# A minibinder interface with a bacterial GYD domain-containing protein

The target was a bacterial GYD domain-containing protein.

Target sequence: MSTYILFGTYSQDALKKISPRRTAGAAALIKKHGGELKAGYALLGKVDIILIADFPDNAKAMKASIELTRQLGIGFQTAPAVSVEFFDNMMS

Starting minibinder: SRADEALAMILLRYAAGQDEEGERELRRKLRRMSPEDLREAIAELRAWLKGEEAVSEFDDDEGDREFRAFLEANIRRVERVLARR

Predicted complex (target, then binder):
């Protein structure tokens, strides 16, 4: 399992439909692709939402990101991530 | 809305796994919903299912099939509650 950060921007239609259902739907779609939603944050700024999730590999993360975009109307850009601690140890 | 809350509960049960407490809470929620709210919940579950069926035409794995089966089961569940009103 590897960690991914999904950066989401709402469409105009998605802004009108913000609800607890969207977070639940995101968690379900992530689980469907073998992943686990770890955390989510609503933001002020250019990015509207961040989801932090684990996936078994890049292919599953990519498939999930595409389906999240299609089902939720939120444009997701997805990046693999490691903790700062892991990164620091890797570079030492 | 009550339909939105029920849908969220159903989707979270898929994501987190199902237990007896969550099952009892969902049953209680559905029993307290109006027929209009129940119909709305069914419509939203069917919209999810329609999106999932479109995926199956191009790429369909065990996760996709399990999620569709889950949606179908919960549509039938809410339909049974509606029928008893």
């Amino acid at each position: 399992m590897s960690t991914y950060i999904l950066f989401g921007t709402y469409s105009q239609d998605a802004l009108k439909k913000i609800s607890p259902r969207r977070t639940a739907g995101a968690a379900a779609l992530i689980k469907k692709h073998g992943g686990e939603l770890k955390a989510g944050y609503a933001l002020l700024g250019k990015v509207d939402i961040i989801l932090i999730a684990d996936f078994p590999d890049n292919a599953k993360a990519m498939k999930a990101s595409i389906e999240l975009t299609r089902q939720l109307g939120i444009g997701f850009q997805t990046a693999p991530a490691v903790s700062v601690e892991f990164f620091d140890n890797m570079m030492s | 809305s009550r339909a939105d809350e029920a849908l969220a509960m159903i989707l979270l049960r898929y994501a987190a796994g199902q237990d007896e407490e969550g099952e009892r809470e969902l049953r209680r929620k559905l029993r307290r919903m109006s027929p209009e709210d129940l119909r709305e919940a069914i419509a939203e579950l069917r919209a999810w299912l329609k999106g999932e069926e479109a995926v199956s035409e191009f790429d369909d794995d065990e996760g996709d099939r399990e999620f569709r089966a889950f949606l179908e089961a919960n549509i039938r569940r809410v339909e049974r509650v509606l029928a008893r009103r």

All structures and effects on binding described here were computed, and none has been tested by experiment.

## Helix 1 and the acidic loop

The first trial, A8P, was predicted to destabilize the complex greatly. A8, in binder helix 1, had rested against target P20 and R21, whereas the variant could not be placed reliably. Proline lacks a backbone amide hydrogen and probably distorted the helix.

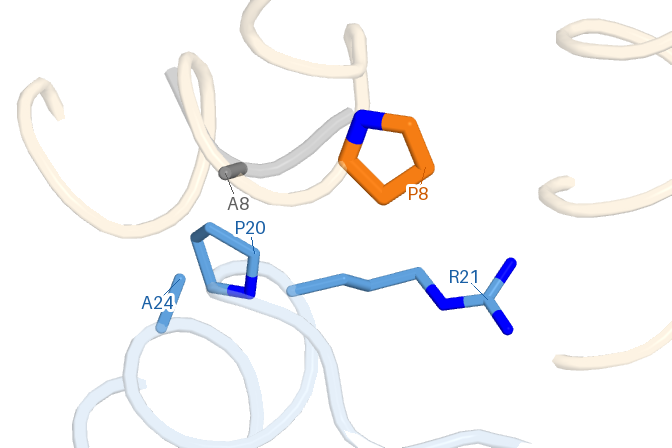
A8P is overlaid on the earlier pose near target P20, R21 and A24, with the old side chain gray, the new one orange and target residues blue. Throughout, dashed lines are the polar contacts of just the one model drawn; some don't hold up in repeat predictions, and the text doesn't count them.

D59E left predicted binding essentially unchanged, and the starting design was retained. The longer side chain did not keep this loop position's salt bridge to target K63, suggesting that the bridge contributed little.

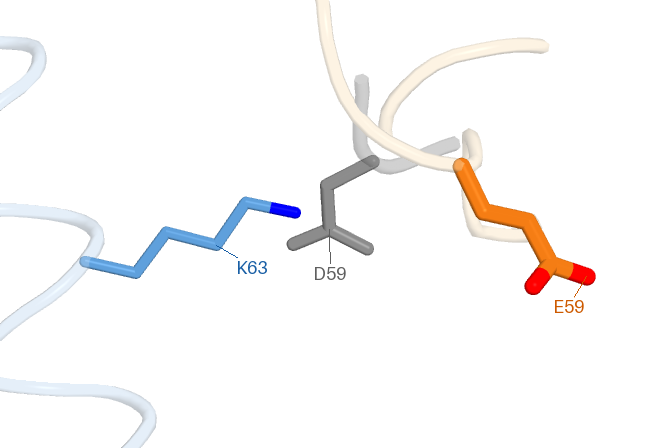
D59E is shown beside target K63.

L11F+G63A was predicted to bind better and became the best design so far. Binder F11 kept the leucine's contacts with target A24, G25 and A28 and also reached R21. Such small residues leave room for a ring to lie against the target helix. Position 63, in binder helix 4, only grazed target K32 before and after, though alanine may have steadied that helix. The gain, attributable to neither replacement alone, came despite lost contacts with target K31, K32 and K60.

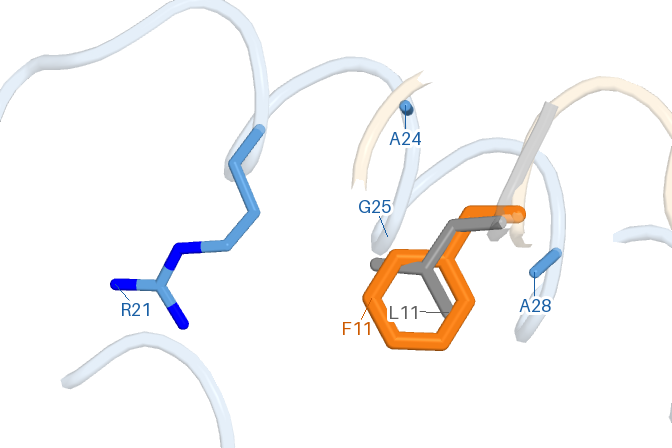
L11F is shown with target R21, A24, G25 and A28.

## Helices 1 and 3 along the target surface

L12Y+W48F was predicted to stabilize the complex further, and both replacements were carried forward. Binder Y12 extended the leucine's contact with target A24 to A27. In helix 3, F48 gave up the tryptophan's contacts with target G25 and L72 but kept L29 and Q71, including a backbone hydrogen bond to the latter. Either wider coverage by tyrosine or an easier fit for the smaller ring could have been responsible.

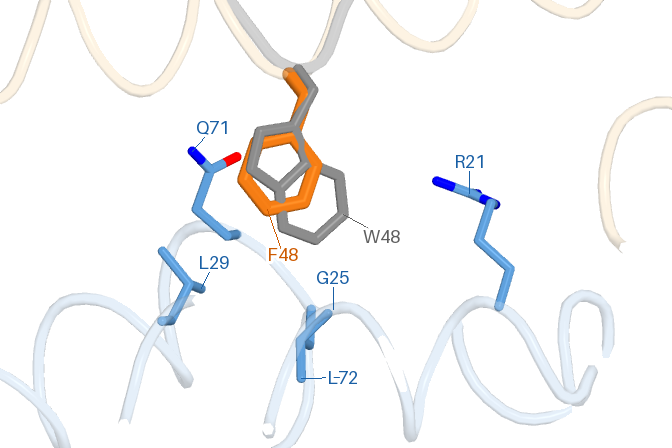
W48F is shown among target R21, G25, L29, Q71 and L72.

With E44Q+E52D, the binder was predicted to bind worse. Both positions lay in helix 3. Q44 traded a salt bridge to target R21 for a neutral hydrogen bond and packing. D52 kept the salt bridge to target K32 and remained near the like-charged E67, but lost the hydrogen bond to Q71.

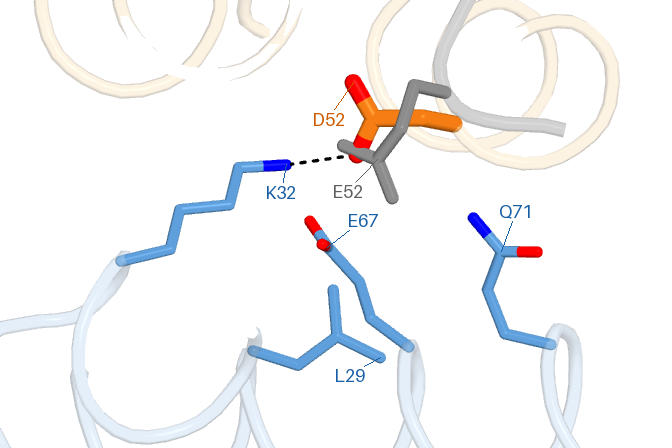
E52D is shown with target L29, K32, E67 and Q71.

D4E+A15D, in helix 1, was predicted to bind much worse. Binder E4 lay against target S19 and lacked the aspartate's salt bridge to R21. D15 still met target A27, placing a charge against a nonpolar side chain, while binder Y12 lost its contact there. Either change could have been costly.

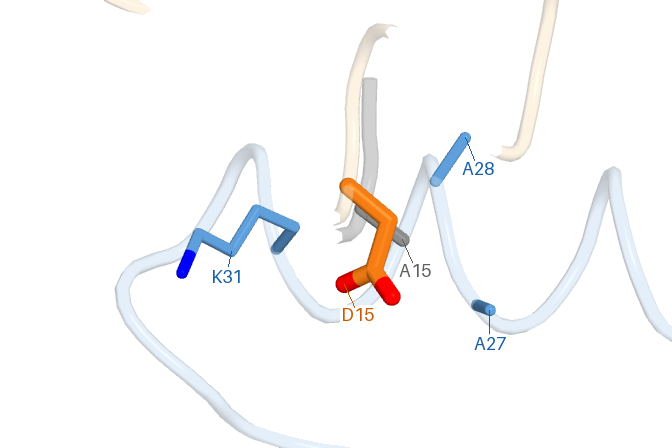
A15D is shown near target A27, A28 and K31.

A15L+D64Y was predicted to destabilize the complex severely, and no dependable binding arrangement emerged. Leucine may have been too bulky where binder A15 met target A27, while tyrosine removed the charge through which D64, in helix 4, had paired with target K32.

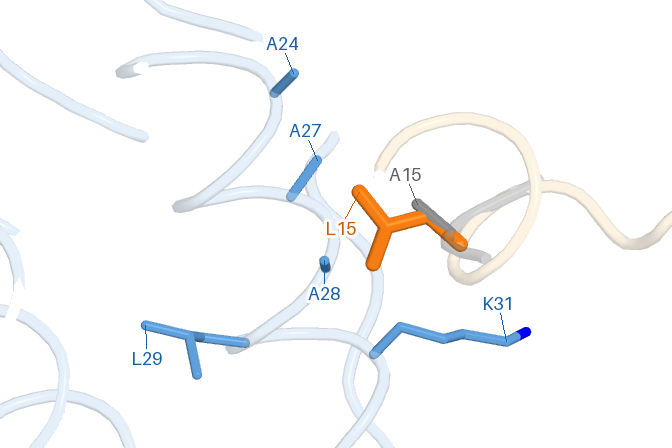
A15L is overlaid on the earlier pose near target A24, A27, A28, L29 and K31.

The trial of F11L+E52I also gave a design predicted to bind far worse. Binder L11 covered only target A24 and A28, losing R21 and G25. I52 touched target L29 but could not reproduce the glutamate's polar bonds to K32 and Q71. Salt bridges from binder D4, D59 and D61 disappeared too, and new packing on target P20, T23 and G25 evidently did not compensate.

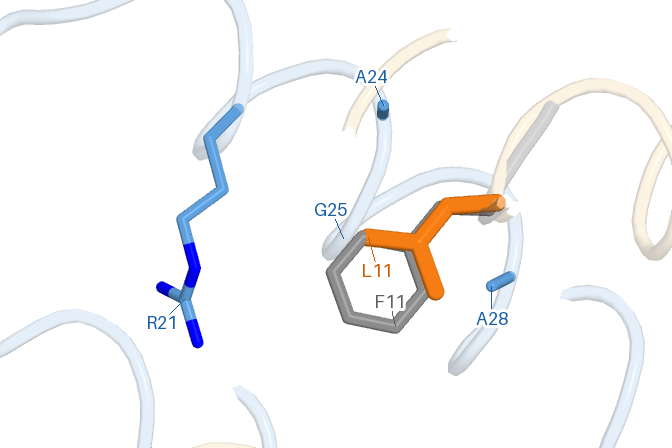
F11L is shown with target R21, A24, G25 and A28.

F48L alone was predicted to destabilize the complex greatly. Leucine lost the contact with target L29 and only brushed Q71, and the hydrogen bonds to Q71 from binder positions 48 and 52 both vanished, as did the contact of binder V55 with target E67. The ring had probably helped to seat this whole stretch of helix 3.

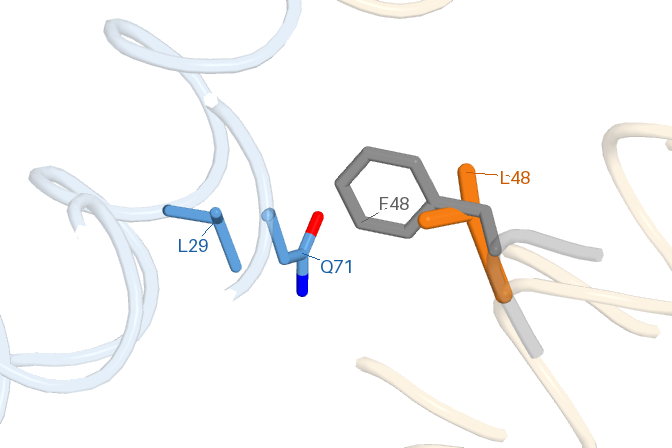
F48L is shown beside target L29 and Q71.

## Polar contacts around target R21 and K32

D4L+E44D was predicted to bind much worse, with no reliable placement on the target. Binder D4 and E44 had both formed salt bridges with target R21. One replacement removed a charge, and the other shortened the remaining acid's reach.

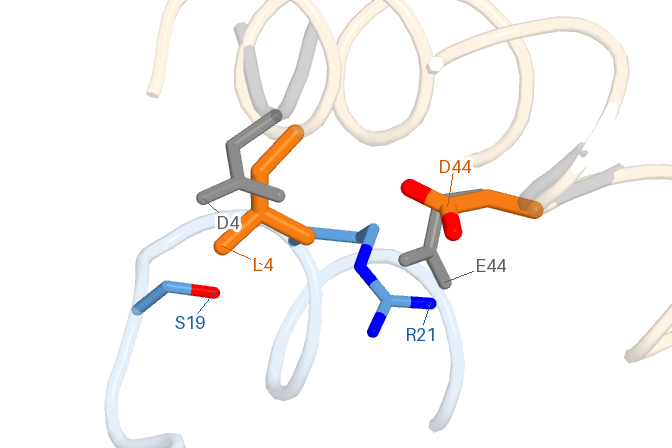
D4L+E44D is overlaid on the earlier pose beside target S19 and R21.

D4S by itself was likewise predicted to destabilize the complex severely and left the binder's position uncertain. Serine is polar but uncharged, so the result suggested that binder position 4 needed its salt bridge to target R21, which glutamate had also failed to make.

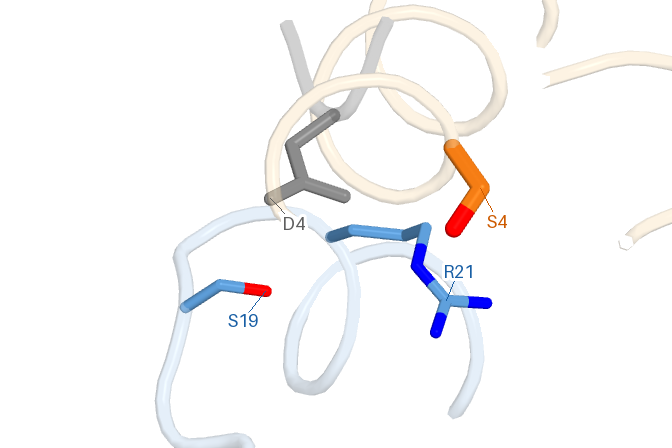
D4S is overlaid on the earlier pose beside target S19 and R21.

E52H was predicted to bind about as well as the best design so far and was not adopted. Histidine replaced the salt bridge to target K32 with a hydrogen bond and packing, made a backbone hydrogen bond with Q71, and removed the like-charge pairing with E67. Binder F48 also gained contact with target G25. Bonding to both K32 and Q71 thus appeared to matter more than a negative charge.

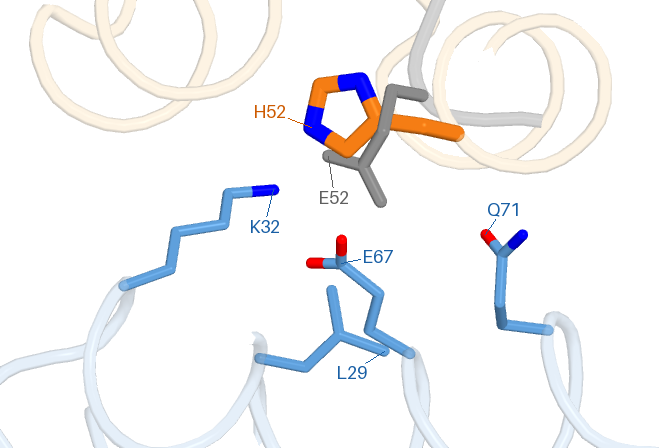
E52H is shown with target L29, K32, E67 and Q71.

## The aromatic side chains and helix 3

Y12V+F67V was predicted to bind far worse and yielded no trustworthy model of the complex. Binder Y12 had covered target A24 and A27, and F67, in helix 4, had covered A28, L29 and K32. Valine is short and favors helices poorly, so both packing and folding may have suffered.

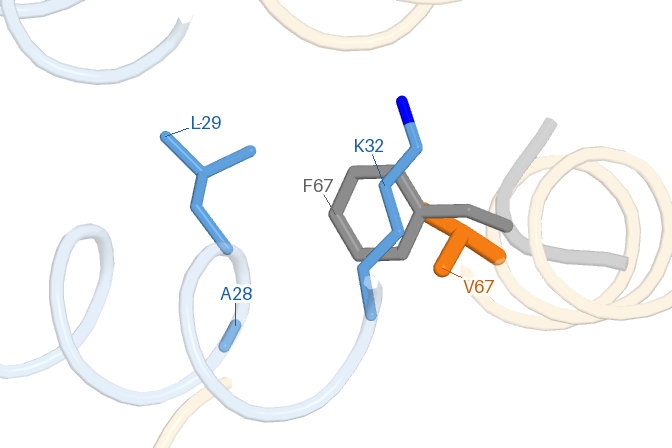
F67V is overlaid on the earlier pose near target A28, L29 and K32.

For F48Y, the prediction was a large destabilization of the complex. Tyrosine lost the packing against target L29 and the backbone hydrogen bond to Q71, keeping only glancing contact with R21, Q71 and L72. Since the larger tryptophan had been accommodated earlier, the hydroxyl's position or polarity was a likelier cause than bulk alone.

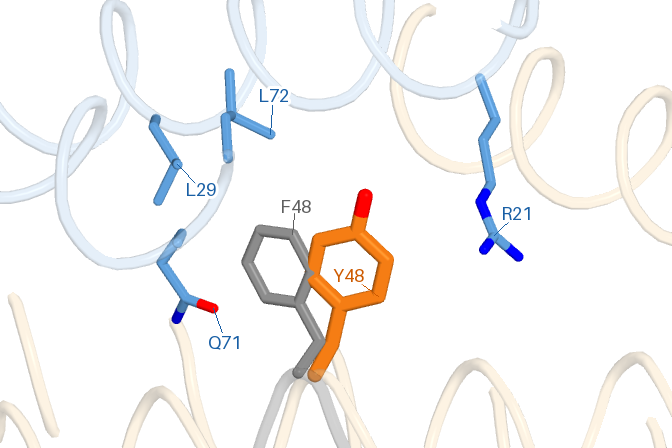
F48Y is shown among target R21, L29, Q71 and L72.

V55W was predicted to stabilize the complex and became the best design so far. In binder helix 3, valine had touched only target E67, whereas tryptophan spread across H33, I66, E67 and R70. Binder F48 gained contact with target G25, and F58 with R70. The added buried surface probably outweighed the loss of the salt bridge from binder D61 to target K63.

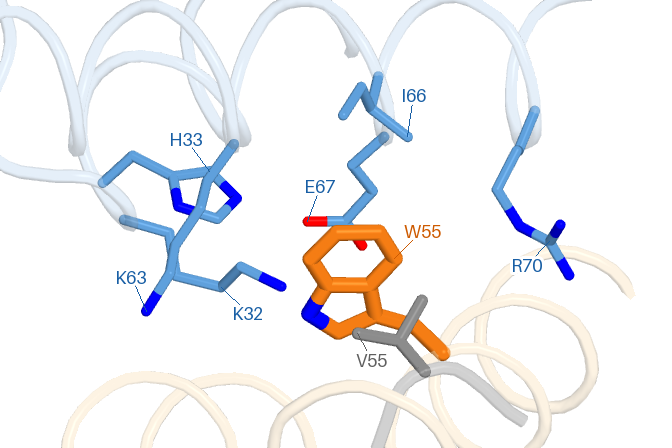
V55W is shown with target K32, H33, K63, I66, E67 and R70.

## Contacts along the target helix from R21 to K32

D4G+Y14Q was predicted to bind much worse. Glycine gave up the packing against target S19 and the salt bridge to R21. Further along binder helix 1, Y14 had lain across target A28, K31 and K32, where a ring can shelter the lysines' hydrocarbon segments, but glutamine only skimmed A28 and K31. Given the D4S result, the glycine alone might have explained the loss.

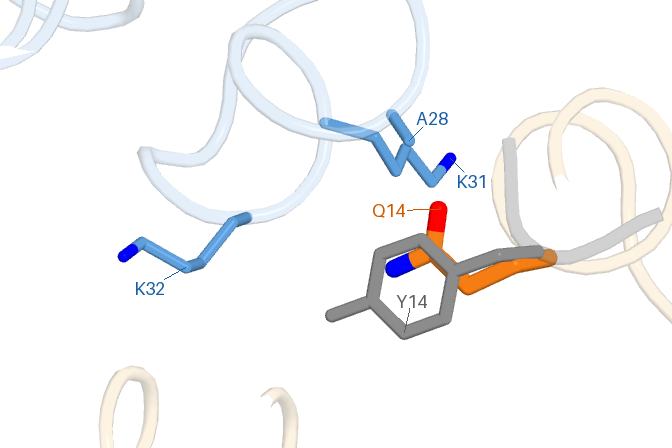
Y14Q is shown near target A28, K31 and K32.

E52L+D59P was predicted to destabilize the complex greatly. Binder L52 made no polar bonds to target K32 or Q71, and P59 lost the salt bridge to K63. Binder W55 and F58 also lost contact with target H33 and R70, respectively. That bridge had seemed dispensable in D59E, which pointed toward the leucine or a proline-induced change in the loop.

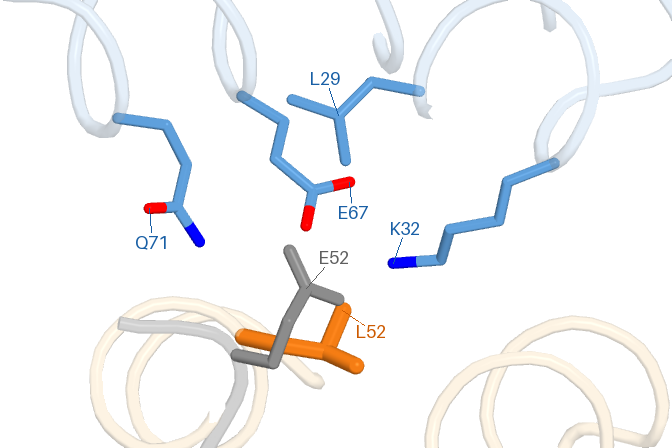
E52L is shown with target L29, K32, E67 and Q71.

E52D, now on its own, was predicted to bind worse. The shorter acid again kept target K32 but missed Q71. Binder W55 lost contact with target R70, although D64 gained packing against K32. This supported the inference that position 52 had to reach both polar partners.

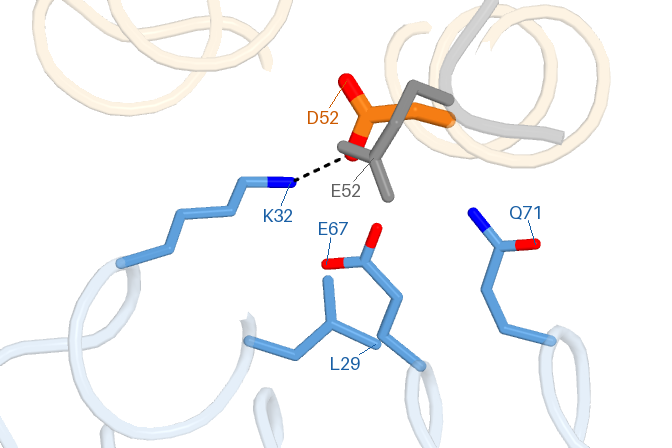
E52D is shown with target L29, K32, E67 and Q71.

F11W+F67L produced a variant predicted to bind far worse. Binder W11 met the same target residues as phenylalanine, A24, G25 and A28, while L67 kept K32 but lost A28 and L29. Binder Y12 lost target A24 and A27, and Y14 lost K32. Tryptophan may have pushed helix 1 outward, or leucine may have left a gap.

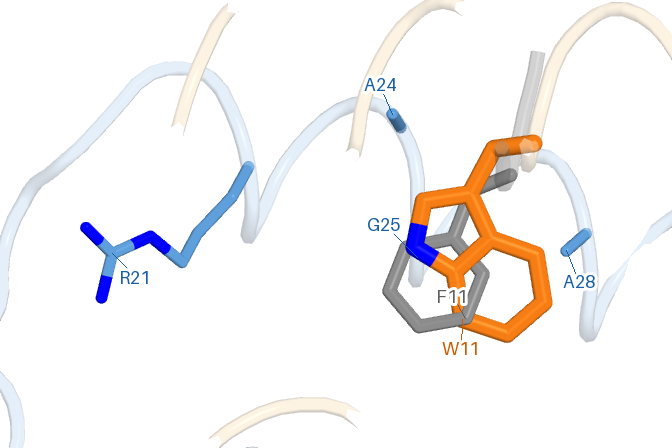
F11W is shown with target R21, A24, G25 and A28.

## The resulting interface

The best design overall carried L11F+L12Y+W48F+V55W+G63A. It was predicted to bind far better than the starting design, with a confidently modeled interface.

Final sequence: SRADEALAMIFYRYAAGQDEEGERELRRKLRRMSPEDLREAIAELRAFLKGEEAWSEFDDDEADREFRAFLEANIRRVERVLARR

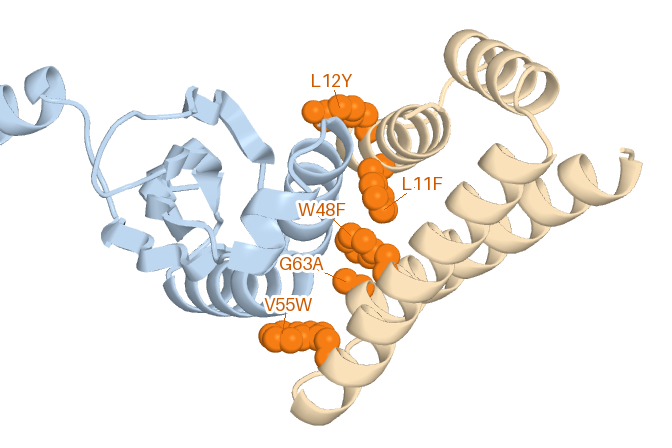
The final complex is shown with the target pale blue, the binder pale orange and side chains differing from the start as orange spheres.

The predictions favored aromatic coverage of the target's small and nonpolar residues. The clearest cases were phenylalanine at binder position 48, against target L29 and Q71, and tryptophan at 55, across H33, I66, E67 and R70. Binder F11, Y12, Y14 and F67 covered the target helix from A24 to K32, with a small alanine at 15, although these positions were only varied in pairs.

Among polar contacts, the predictions favored aspartate at binder position 4, facing target R21, and glutamate or histidine at 52, reaching both K32 and Q71. Binder E44 and D64 supplied further salt bridges whose separate value was not established, while the loop's bridges seemed less important. They argued against proline at 8, leucine or tyrosine at 48, and aspartate at 52. Less directly, they also disfavored bulk or charge at 15, smaller side chains at 67, and purely nonpolar ones at 52.